# Reading the interface of a minibinder against a bacterial sulfurase

Target, a sulfurase from an Acidobacteriota bacterium: MSGRVERIWLKRAKRGNMDEIREVRVEVGKGIVGNVDQGGWRQITIITQERWEELMRELGVSLDPSSRRANLLLSGVDLAHTGGRVLEVGNARLRVRGETRPCQLMEQTVPGLRGAMTRGWGGGAFAEVLTDGSIAVGNTARWVDEGSATCKP

Starting design, a minibinder of 86 residues: GKMTKKERKKFYNKVKKKLRKKLIKLIDKKFKERGIKSPKFKKAVVAEVLKDLDRPMQSLIDHDDENFSENHVISDFEDIINNLLR

Predicted structure:
């Protein structure tokens, strides 16, 4: 089976609590409807369950992934170095733009967390919305092939 | 205070010009490192990368983003370029 949406969070206000919800709507050029960050360079932020578990194991702590303050927790996909790739999540398509770099808040939460996150895109990825759609917990997440073999000369 | 849309357009168009030059240089560097000697392919990669930059830059003009960083954009595009050349 392909990857899966495990959890979804919405940030309704700057520095506000992350609201855990089961479904969101996304809009091209804007991101998640209702999220405080609309448009701009970073429309949706994504982390993975496997990488989060690895970070927690490395640091010897048990911190809930909501503490990363990302929008999506996915399983069964690898985000590392996937810039430019398109991920289909539910019926929406997201283009990975880059890594979500950890800030000082992560280090204040757990000593060493910021450093650990810098390796292998450990802080997650951010993406732009390519198609309007909806994303719900339990939806599949899979890479959309842009051709079985890239024949770009 | 906050910039108006007109002020953001002026500012981010200037930033976009700087980023375009840096990305072209980065593509040149990547082609040399990999021994790729195809001017047609290089022109295509430049066109795709610069087109890909225009969308987020327009979004910054429309919406701003306090977390924007030129250096992070270059680093993120390096990953994109590496994947295009793979």
């Amino acid at each position: 089976m392909s990857g899966r949406v495990e959890r979804i969070w919405l940030k309704r206000a700057k520095r506000g609590n992350m609201d855990e919800i089961r479904e969101v709507r996304v809009e091209v050029g804007k991101g998640i409807v209702g999220n405080v960050d609309q448009g701009g360079w970073r429309q949706i932020t994504i982390i993975t369950q496997e990488r989060w578990e690895e970070l927690m194991r490395e640091l010897g702590v048990s911190l809930d992934p909501s503490s990363r303050r990302a929008n999506l927790l996915l399983s069964g996909v690898d985000l590392a170095h996937t810039g430019g790739r398109v991920l289909e999540v539910g019926n929406a398509r997201l283009r990975v733009r880059g890594e979500t770099r950890p800030c000082q808040l992560m280090e204040q939460t757990v000593p060493g967390l910021r450093g650990a996150m810098t390796r292998g895109w450990g802080g997650g990825a951010f993406a732009e919305v390519l198609t309007d759609g909806s994303i719900a917990v339990g939806n599949t997440a899979r890479w959309v092939d842009e051709g079985s073999a890239t024949c770009k000369p | 205070g906050k910039m108006t849309k007109k002020e953001r357009k002026k500012f981010y168009n200037k930033v976009k010009k700087k980023l375009r030059k840096k990305l072209i240089k980065l593509i040149d560097k990547k082609f040399k490192e990999r021994g790729i000697k195809s001017p047609k392919f290089k022109k295509a990669v430049v066109a795709e990368v610069l087109k890909d930059l225009d969308r987020p830059m327009q979004s910054l003009i429309d919406h701003d983003d306090e977390n924007f960083s030129e250096n992070h954009v270059i680093s993120d595009f390096e990953d994109i370029i590496n994947n295009l050349l793979r």

The site on the target combines strands, which carry R97, G98, F126 and E128, with loops, which carry W41, H81, G83 and R101. It offers several arginines, some aromatic surface, and glycines that leave the backbone accessible. The binder meets it mainly with helix 2, helix 3 and the loop between them.

All structures here are predicted, and every effect on binding is computed from them rather than measured. Each step makes one mutation in the current lead, meaning the best design so far, which at first is the starting design.

## Helix 2 and the connecting loop

Step 1. What consequence does L60Y, in helix 2, have for binding to the target?

Result: Essentially none; predicted binding is about the same. The binder's L60 only grazes target W41, and in a shifted pose the tyrosine only grazes target R42. Neither side chain finds a firm partner, and contacts elsewhere are both gained and lost. The starting design remains the current lead.

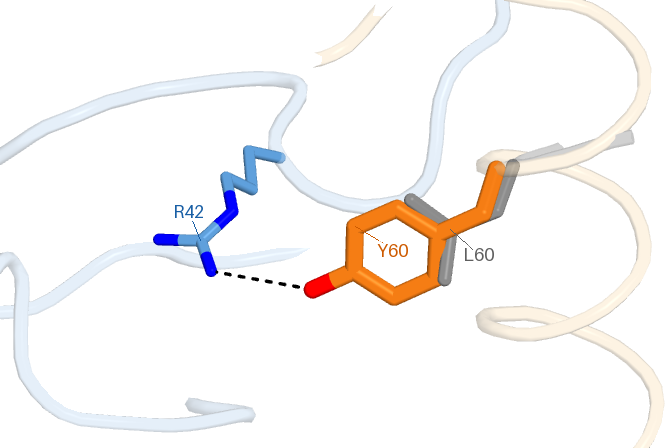
L60Y near target R42, with the old binder laid onto the new pose, the old side chain in gray, the new one in orange and the target in blue. These views use one predicted model apiece and draw its polar contacts as dashes; the discussion ignores those that don't recur across predictions.

Step 2. Is the interaction with the target likely to be reinforced by R55Y, also in helix 2?

Result: No, it is predicted to be undermined. The binder's R55 forms a salt bridge with target E128, though it also lies near the like charges of target R95 and R97. Tyrosine instead rests against target W41 and hydrogen-bonds to target Q43. The pose shifts, and binder H63, D76 and F77 each lose a packing contact. The new interactions apparently do not repay these losses and the broken link to E128, so R55 stays.

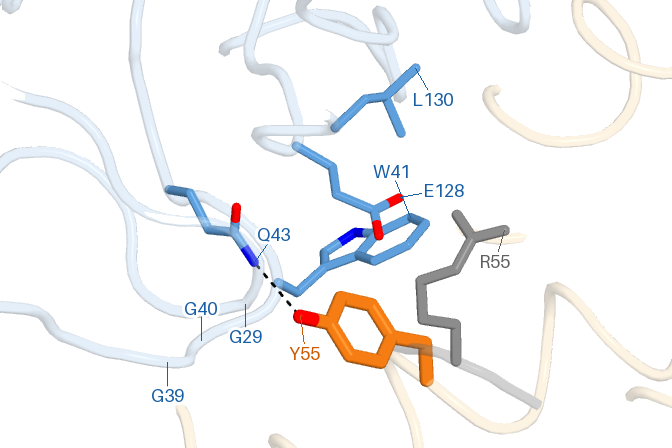
R55Y with target residues including W41, Q43 and E128.

Step 3. If we make E66T in the connecting loop, do we lose affinity?

Result: No, predicted affinity is roughly kept. The binder's E66 pairs with target K14, whereas threonine has no lasting contact, and binder H63 picks up packing against target K30. The salt bridge seems dispensable, as exposed ion pairs often are. With no gain, the mutation is not carried forward.

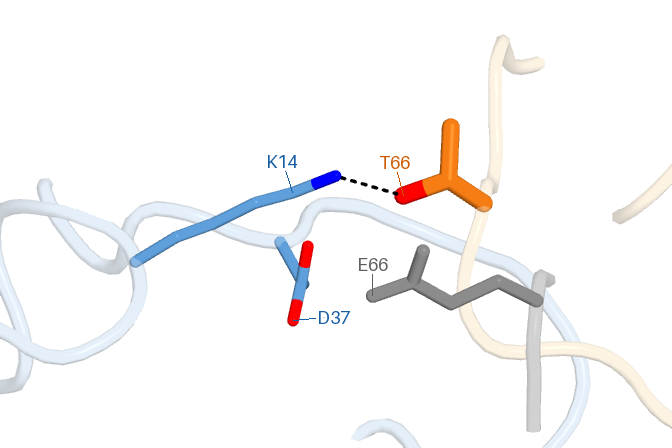
E66T with target K14 and D37.

## Helix 3 against the target's strands and loops

Step 4. Does D79Y hurt or help binding to the target?

Result: It hurts, according to the prediction. The binder's D79 hydrogen-bonds to target H81 and the backbone of target G83, and lies against target H81 and W121. Tyrosine keeps the packing but makes neither bond, which suggests that a short polar group suits this spot better than a ring. D79 is retained.

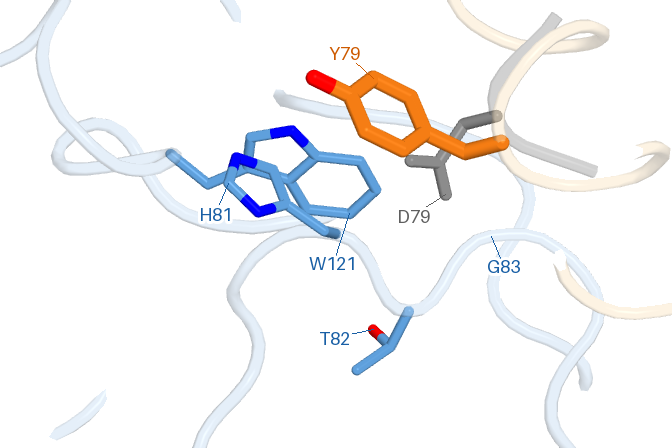
D79Y with target H81, T82, G83 and W121.

Step 5. Is there any binding penalty from D76N?

Result: Yes, a large predicted penalty. The binder's D76 sits against target G98 and F126 and forms a salt bridge with target R101. Asparagine, in a shifted pose, still touches G98 and hydrogen-bonds to the backbone of target E99, but the salt bridge is gone. Because the two side chains are nearly the same size, the missing charge is the likeliest cause. The mutation is dropped.

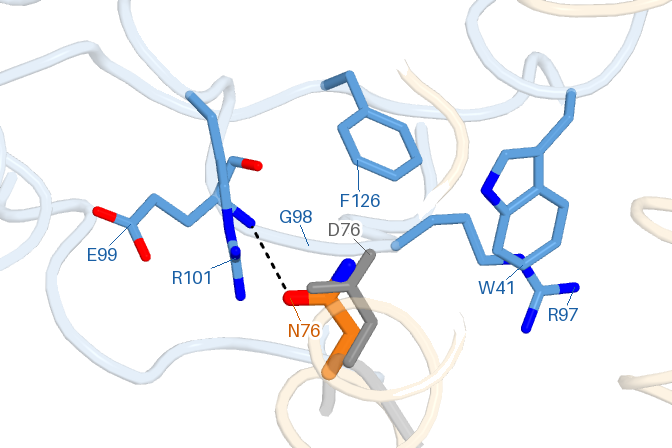
D76N with target residues including G98, E99, R101 and F126.

Step 6. What does I80W do to binding?

Result: Predicted binding becomes weaker. The binder's I80 lies against target G83. Tryptophan extends that contact to target G84, while binder D76 loses its packing on target F126. Glycines let a helix come close, so the bulky ring may disturb the fit nearby even as it covers more surface. I80 stays.

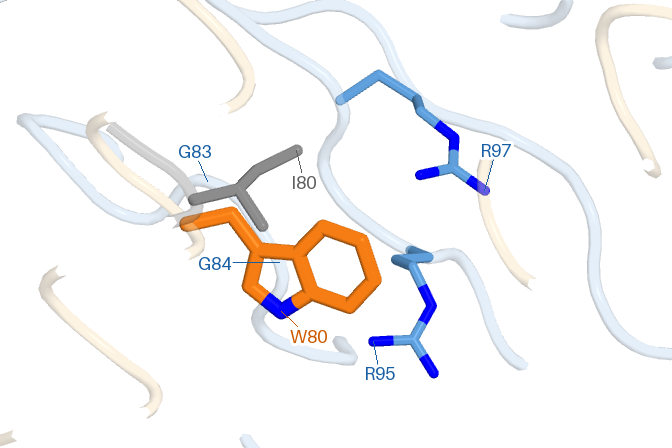
I80W with target G83, G84, R95 and R97.

## Facing target W41 and R101

Step 7. Is P56A, in helix 2, likely to reinforce the interaction?

Result: Yes, it is predicted to be reinforced. Proline and alanine both rest on target W41, but with alanine the pose shifts. Binder S59 now packs against W41 and hydrogen-bonds to its backbone, and binder D76 bonds to the backbone of target E99, although some packing is lost elsewhere. Proline lacks the backbone NH that a helix normally uses, so replacing it plausibly lets helix 2 settle more favorably. P56A joins the current lead.

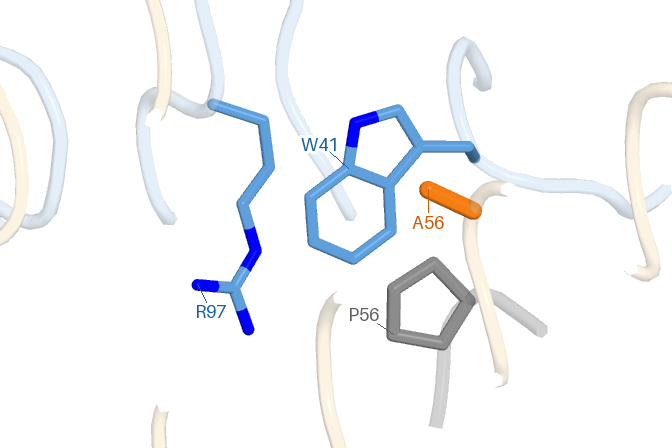
P56A with target W41 and R97.

Step 8. If we make A56K at the same position, do we lose affinity?

Result: Yes, computed affinity falls. Lysine still touches target W41, but binder S59 loses its packing on target G40 and W41 and its bond to the W41 backbone. The longer side chain probably keeps helix 2 from sitting snugly against this loop. Alanine is kept.

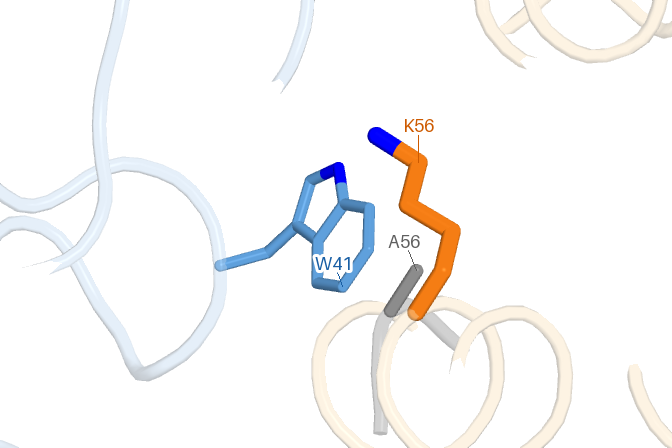
A56K with target W41.

Step 9. Say whether H72Q, in helix 3, hurts or helps binding.

Result: It hurts predicted binding greatly. Histidine and glutamine both lie against target R101, and no other contact changes, so the contacts do not explain the drop. A flat ring may suit the arginine's flat guanidinium group better than a flexible amide does, but that is conjecture. The binder keeps H72.

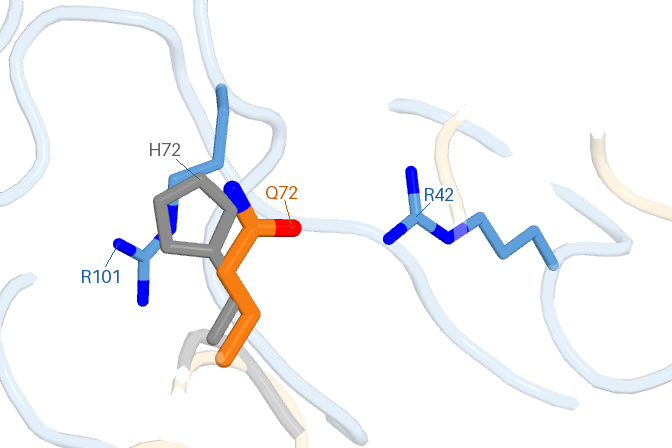
H72Q with target R42 and R101.

## Around the target loop bearing W41 and R42

Step 10. Is there any binding penalty from L60Y, now that the current lead carries A56?

Result: None; the prediction shows a bonus. Here the binder's L60 has no lasting contact, whereas tyrosine hydrogen-bonds to target R42. Binder N83 also gains packing on target R85, while binder D79 gives up several contacts. The same mutation is neutral in step 1, so P56A presumably positions helix 2 where the tyrosine can reach a partner. L60Y is carried forward.

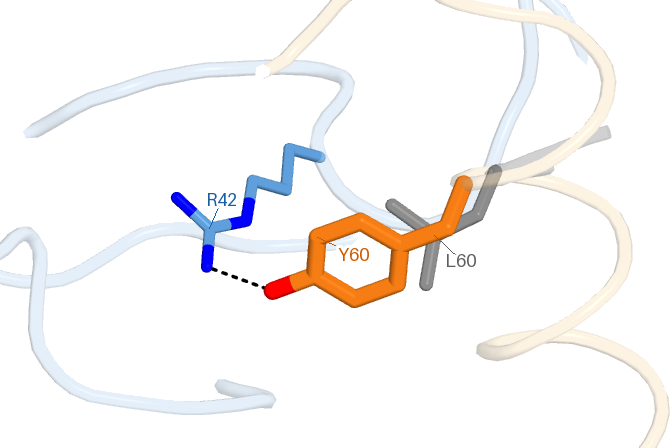
L60Y with target R42.

Step 11. What consequence does F77M, in helix 3, have for binding?

Result: Modelled binding becomes weaker. Both side chains pack against target W41, so the contacts alone give no reason. A rigid aromatic ring may fit the tryptophan better than flexible methionine does. The binder's F77 remains.

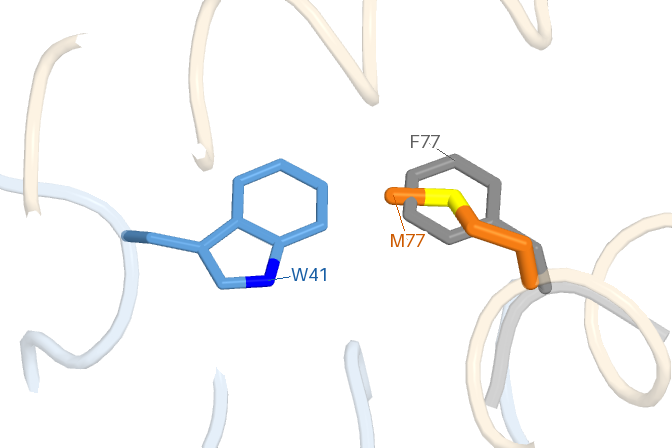
F77M with target W41.

Step 12. Is the interaction likely to be reinforced by S59D, in helix 2?

Result: Yes, reinforcement is predicted. Like serine, aspartate touches target W41 and bonds to its backbone, but it adds a salt bridge and backbone hydrogen bonds with target R42. Binder Y60 switches from hydrogen bonding with R42 to packing against it, the backbone of binder H63 bonds to the same arginine, and binder N67 bonds to the backbone of target R101. The new charge appears to organize a network around R42. S59D joins P56A and L60Y in the current lead.

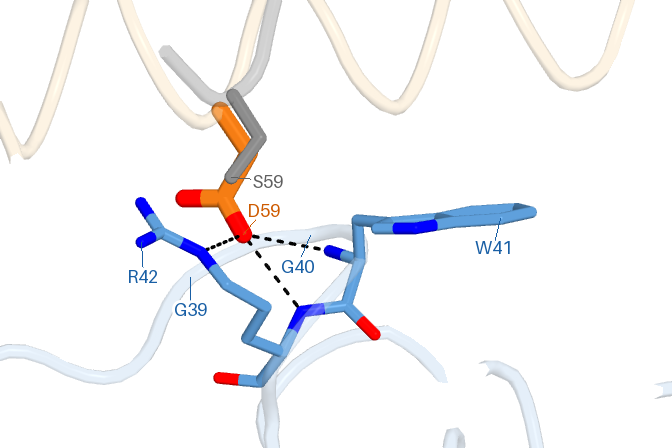
S59D with target G39, G40, W41 and R42.

Step 13. If we make D65N in the connecting loop, do we lose affinity?

Result: Yes, affinity is expected to fall. In the current lead, binder D65 also forms a salt bridge with target R42. Asparagine merely rests against the arginine, and binder D59 loses its backbone hydrogen bonds with target W41 and R42. This second acid probably helps hold the network in place, and it is retained.

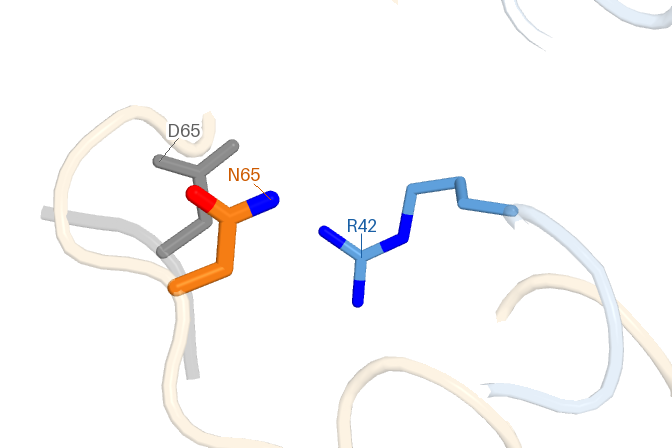
D65N with target R42.

## The strand surface and the binder's C-terminus

Step 14. Does D76V, in helix 3, hurt or help binding?

Result: It hurts, by a large predicted margin. Valine keeps the contact with target G98 but can neither pair with target R101 nor bond to the backbone of target E99 as aspartate does. Several contacts with target R42 also disappear. As in step 5, packing seems to be no substitute for the charge, and the binder keeps D76.

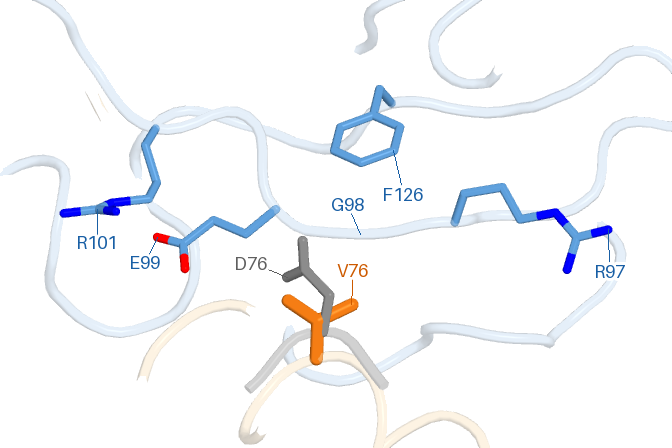
D76V with target R97, G98, E99, R101 and F126.

Step 15. Is there any binding penalty from R86F, at the binder's C-terminus?

Result: Yes, a penalty is predicted. The binder's R86 has no stable partner on the target, and phenylalanine only brushes target K152. Elsewhere, the backbone of binder D59 loses its bond to target R42, and binder N67 loses contact with target C103. How the terminal change brings this about is unclear. R86 stays.

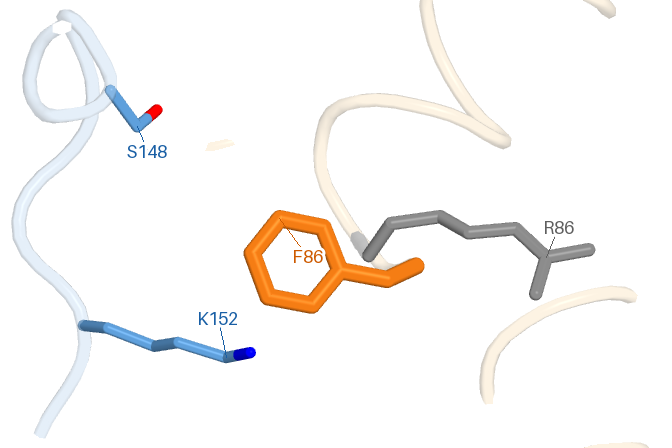
R86F with target S148 and K152.

## Both helices beside target W41 and the strands

Step 16. What consequence does R55Q, in helix 2, have for binding?

Result: Little or none; computed binding is about unchanged. Like the binder's R55, glutamine bonds to the backbone of target G40 and lies against target W41. It replaces the salt bridge to target E128 with a hydrogen bond and removes a like charge near target R97, effects that may cancel. Read with step 2, this suggests that a polar link to E128 matters more than the charge itself. The current lead keeps R55.

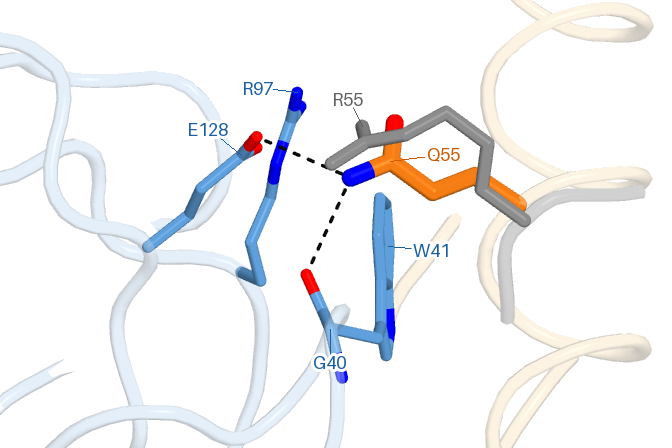
R55Q with target G40, W41, R97 and E128.

Step 17. Is D76Y, in helix 3, likely to reinforce the interaction?

Result: No, it is predicted to be severely undermined. Tyrosine spreads over target W41, G83, R97 and G98, but gives up the salt bridge to target R101 and the bond to the backbone of target E99. The pose shifts, and binder D59 loses contacts with target W41 and R42. The lost charge is again the probable cause, perhaps compounded by bulk. The mutation is discarded.

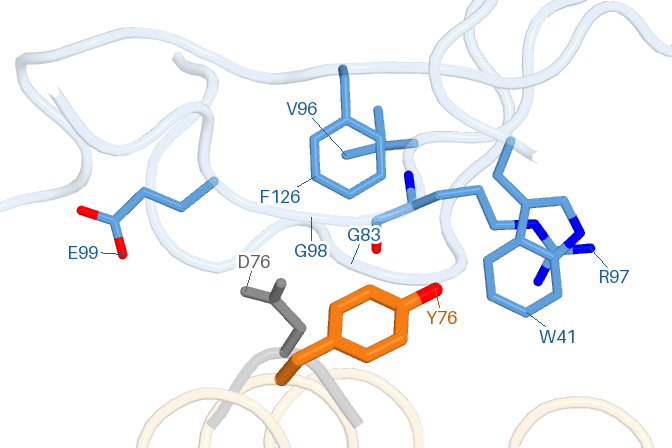
D76Y with target residues including W41, G83, R97, G98 and E99.

Step 18. If we make A56H in helix 2, do we lose affinity?

Result: Yes, predicted affinity falls sharply. Histidine keeps alanine's packing on target W41 and even adds a hydrogen bond to it, but binder D59 and H63 lose hydrogen bonds with target R42. As with lysine, a larger residue here seems to cost its neighbors their hold on the loop. The binder's A56 stays.

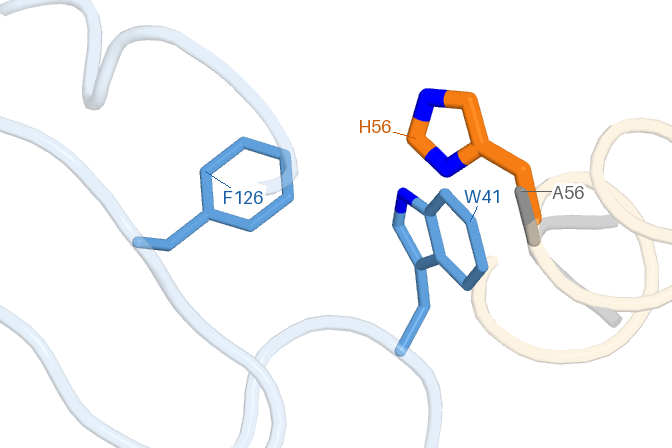
A56H with target W41 and F126.

## What the target wants from a binder

The best design overall carries P56A, S59D and L60Y. It is predicted to bind far better than the starting design, and its interface is modelled with confidence.

Its sequence: GKMTKKERKKFYNKVKKKLRKKLIKLIDKKFKERGIKSPKFKKAVVAEVLKDLDRAMQDYIDHDDENFSENHVISDFEDIINNLLR

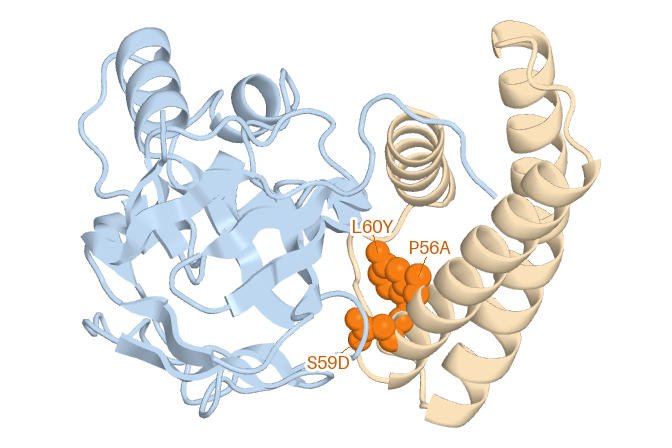
The whole final complex, with the target in pale blue, the binder in pale orange and the side chains that differ from the start as orange spheres.

The predictions favor acids placed against the target's arginines. The clearest case is binder D76 opposite target R101, where amide, aliphatic and aromatic replacements all fare far worse. Binder D59 and D65 share target R42, and each does better than the neutral residue it is compared with. Binder D52 also pairs with target R97, though no step tests it.

Around target W41 and R42, the predictions favor a small, helix-friendly alanine at binder position 56, phenylalanine over methionine at 77, and tyrosine at 60 once A56 is present. Binder position 55 accepts arginine or glutamine, both of which reach target E128. Along helix 3, the preferred residues are histidine at 72 against target R101, a hydrogen-bonding aspartate at 79 beside target H81, and isoleucine at 80 over target G83. The charge at binder position 66 appears optional.

The changes to avoid, on these predictions, are neutralizing binder D76 or D65, trading H72 for glutamine, enlarging position 56, and placing large aromatic rings at 55, 79, 80 or 86. An added contact is worth judging alongside what the neighboring residues lose, and a mutation that is neutral in one design can deserve another look once the pose has changed.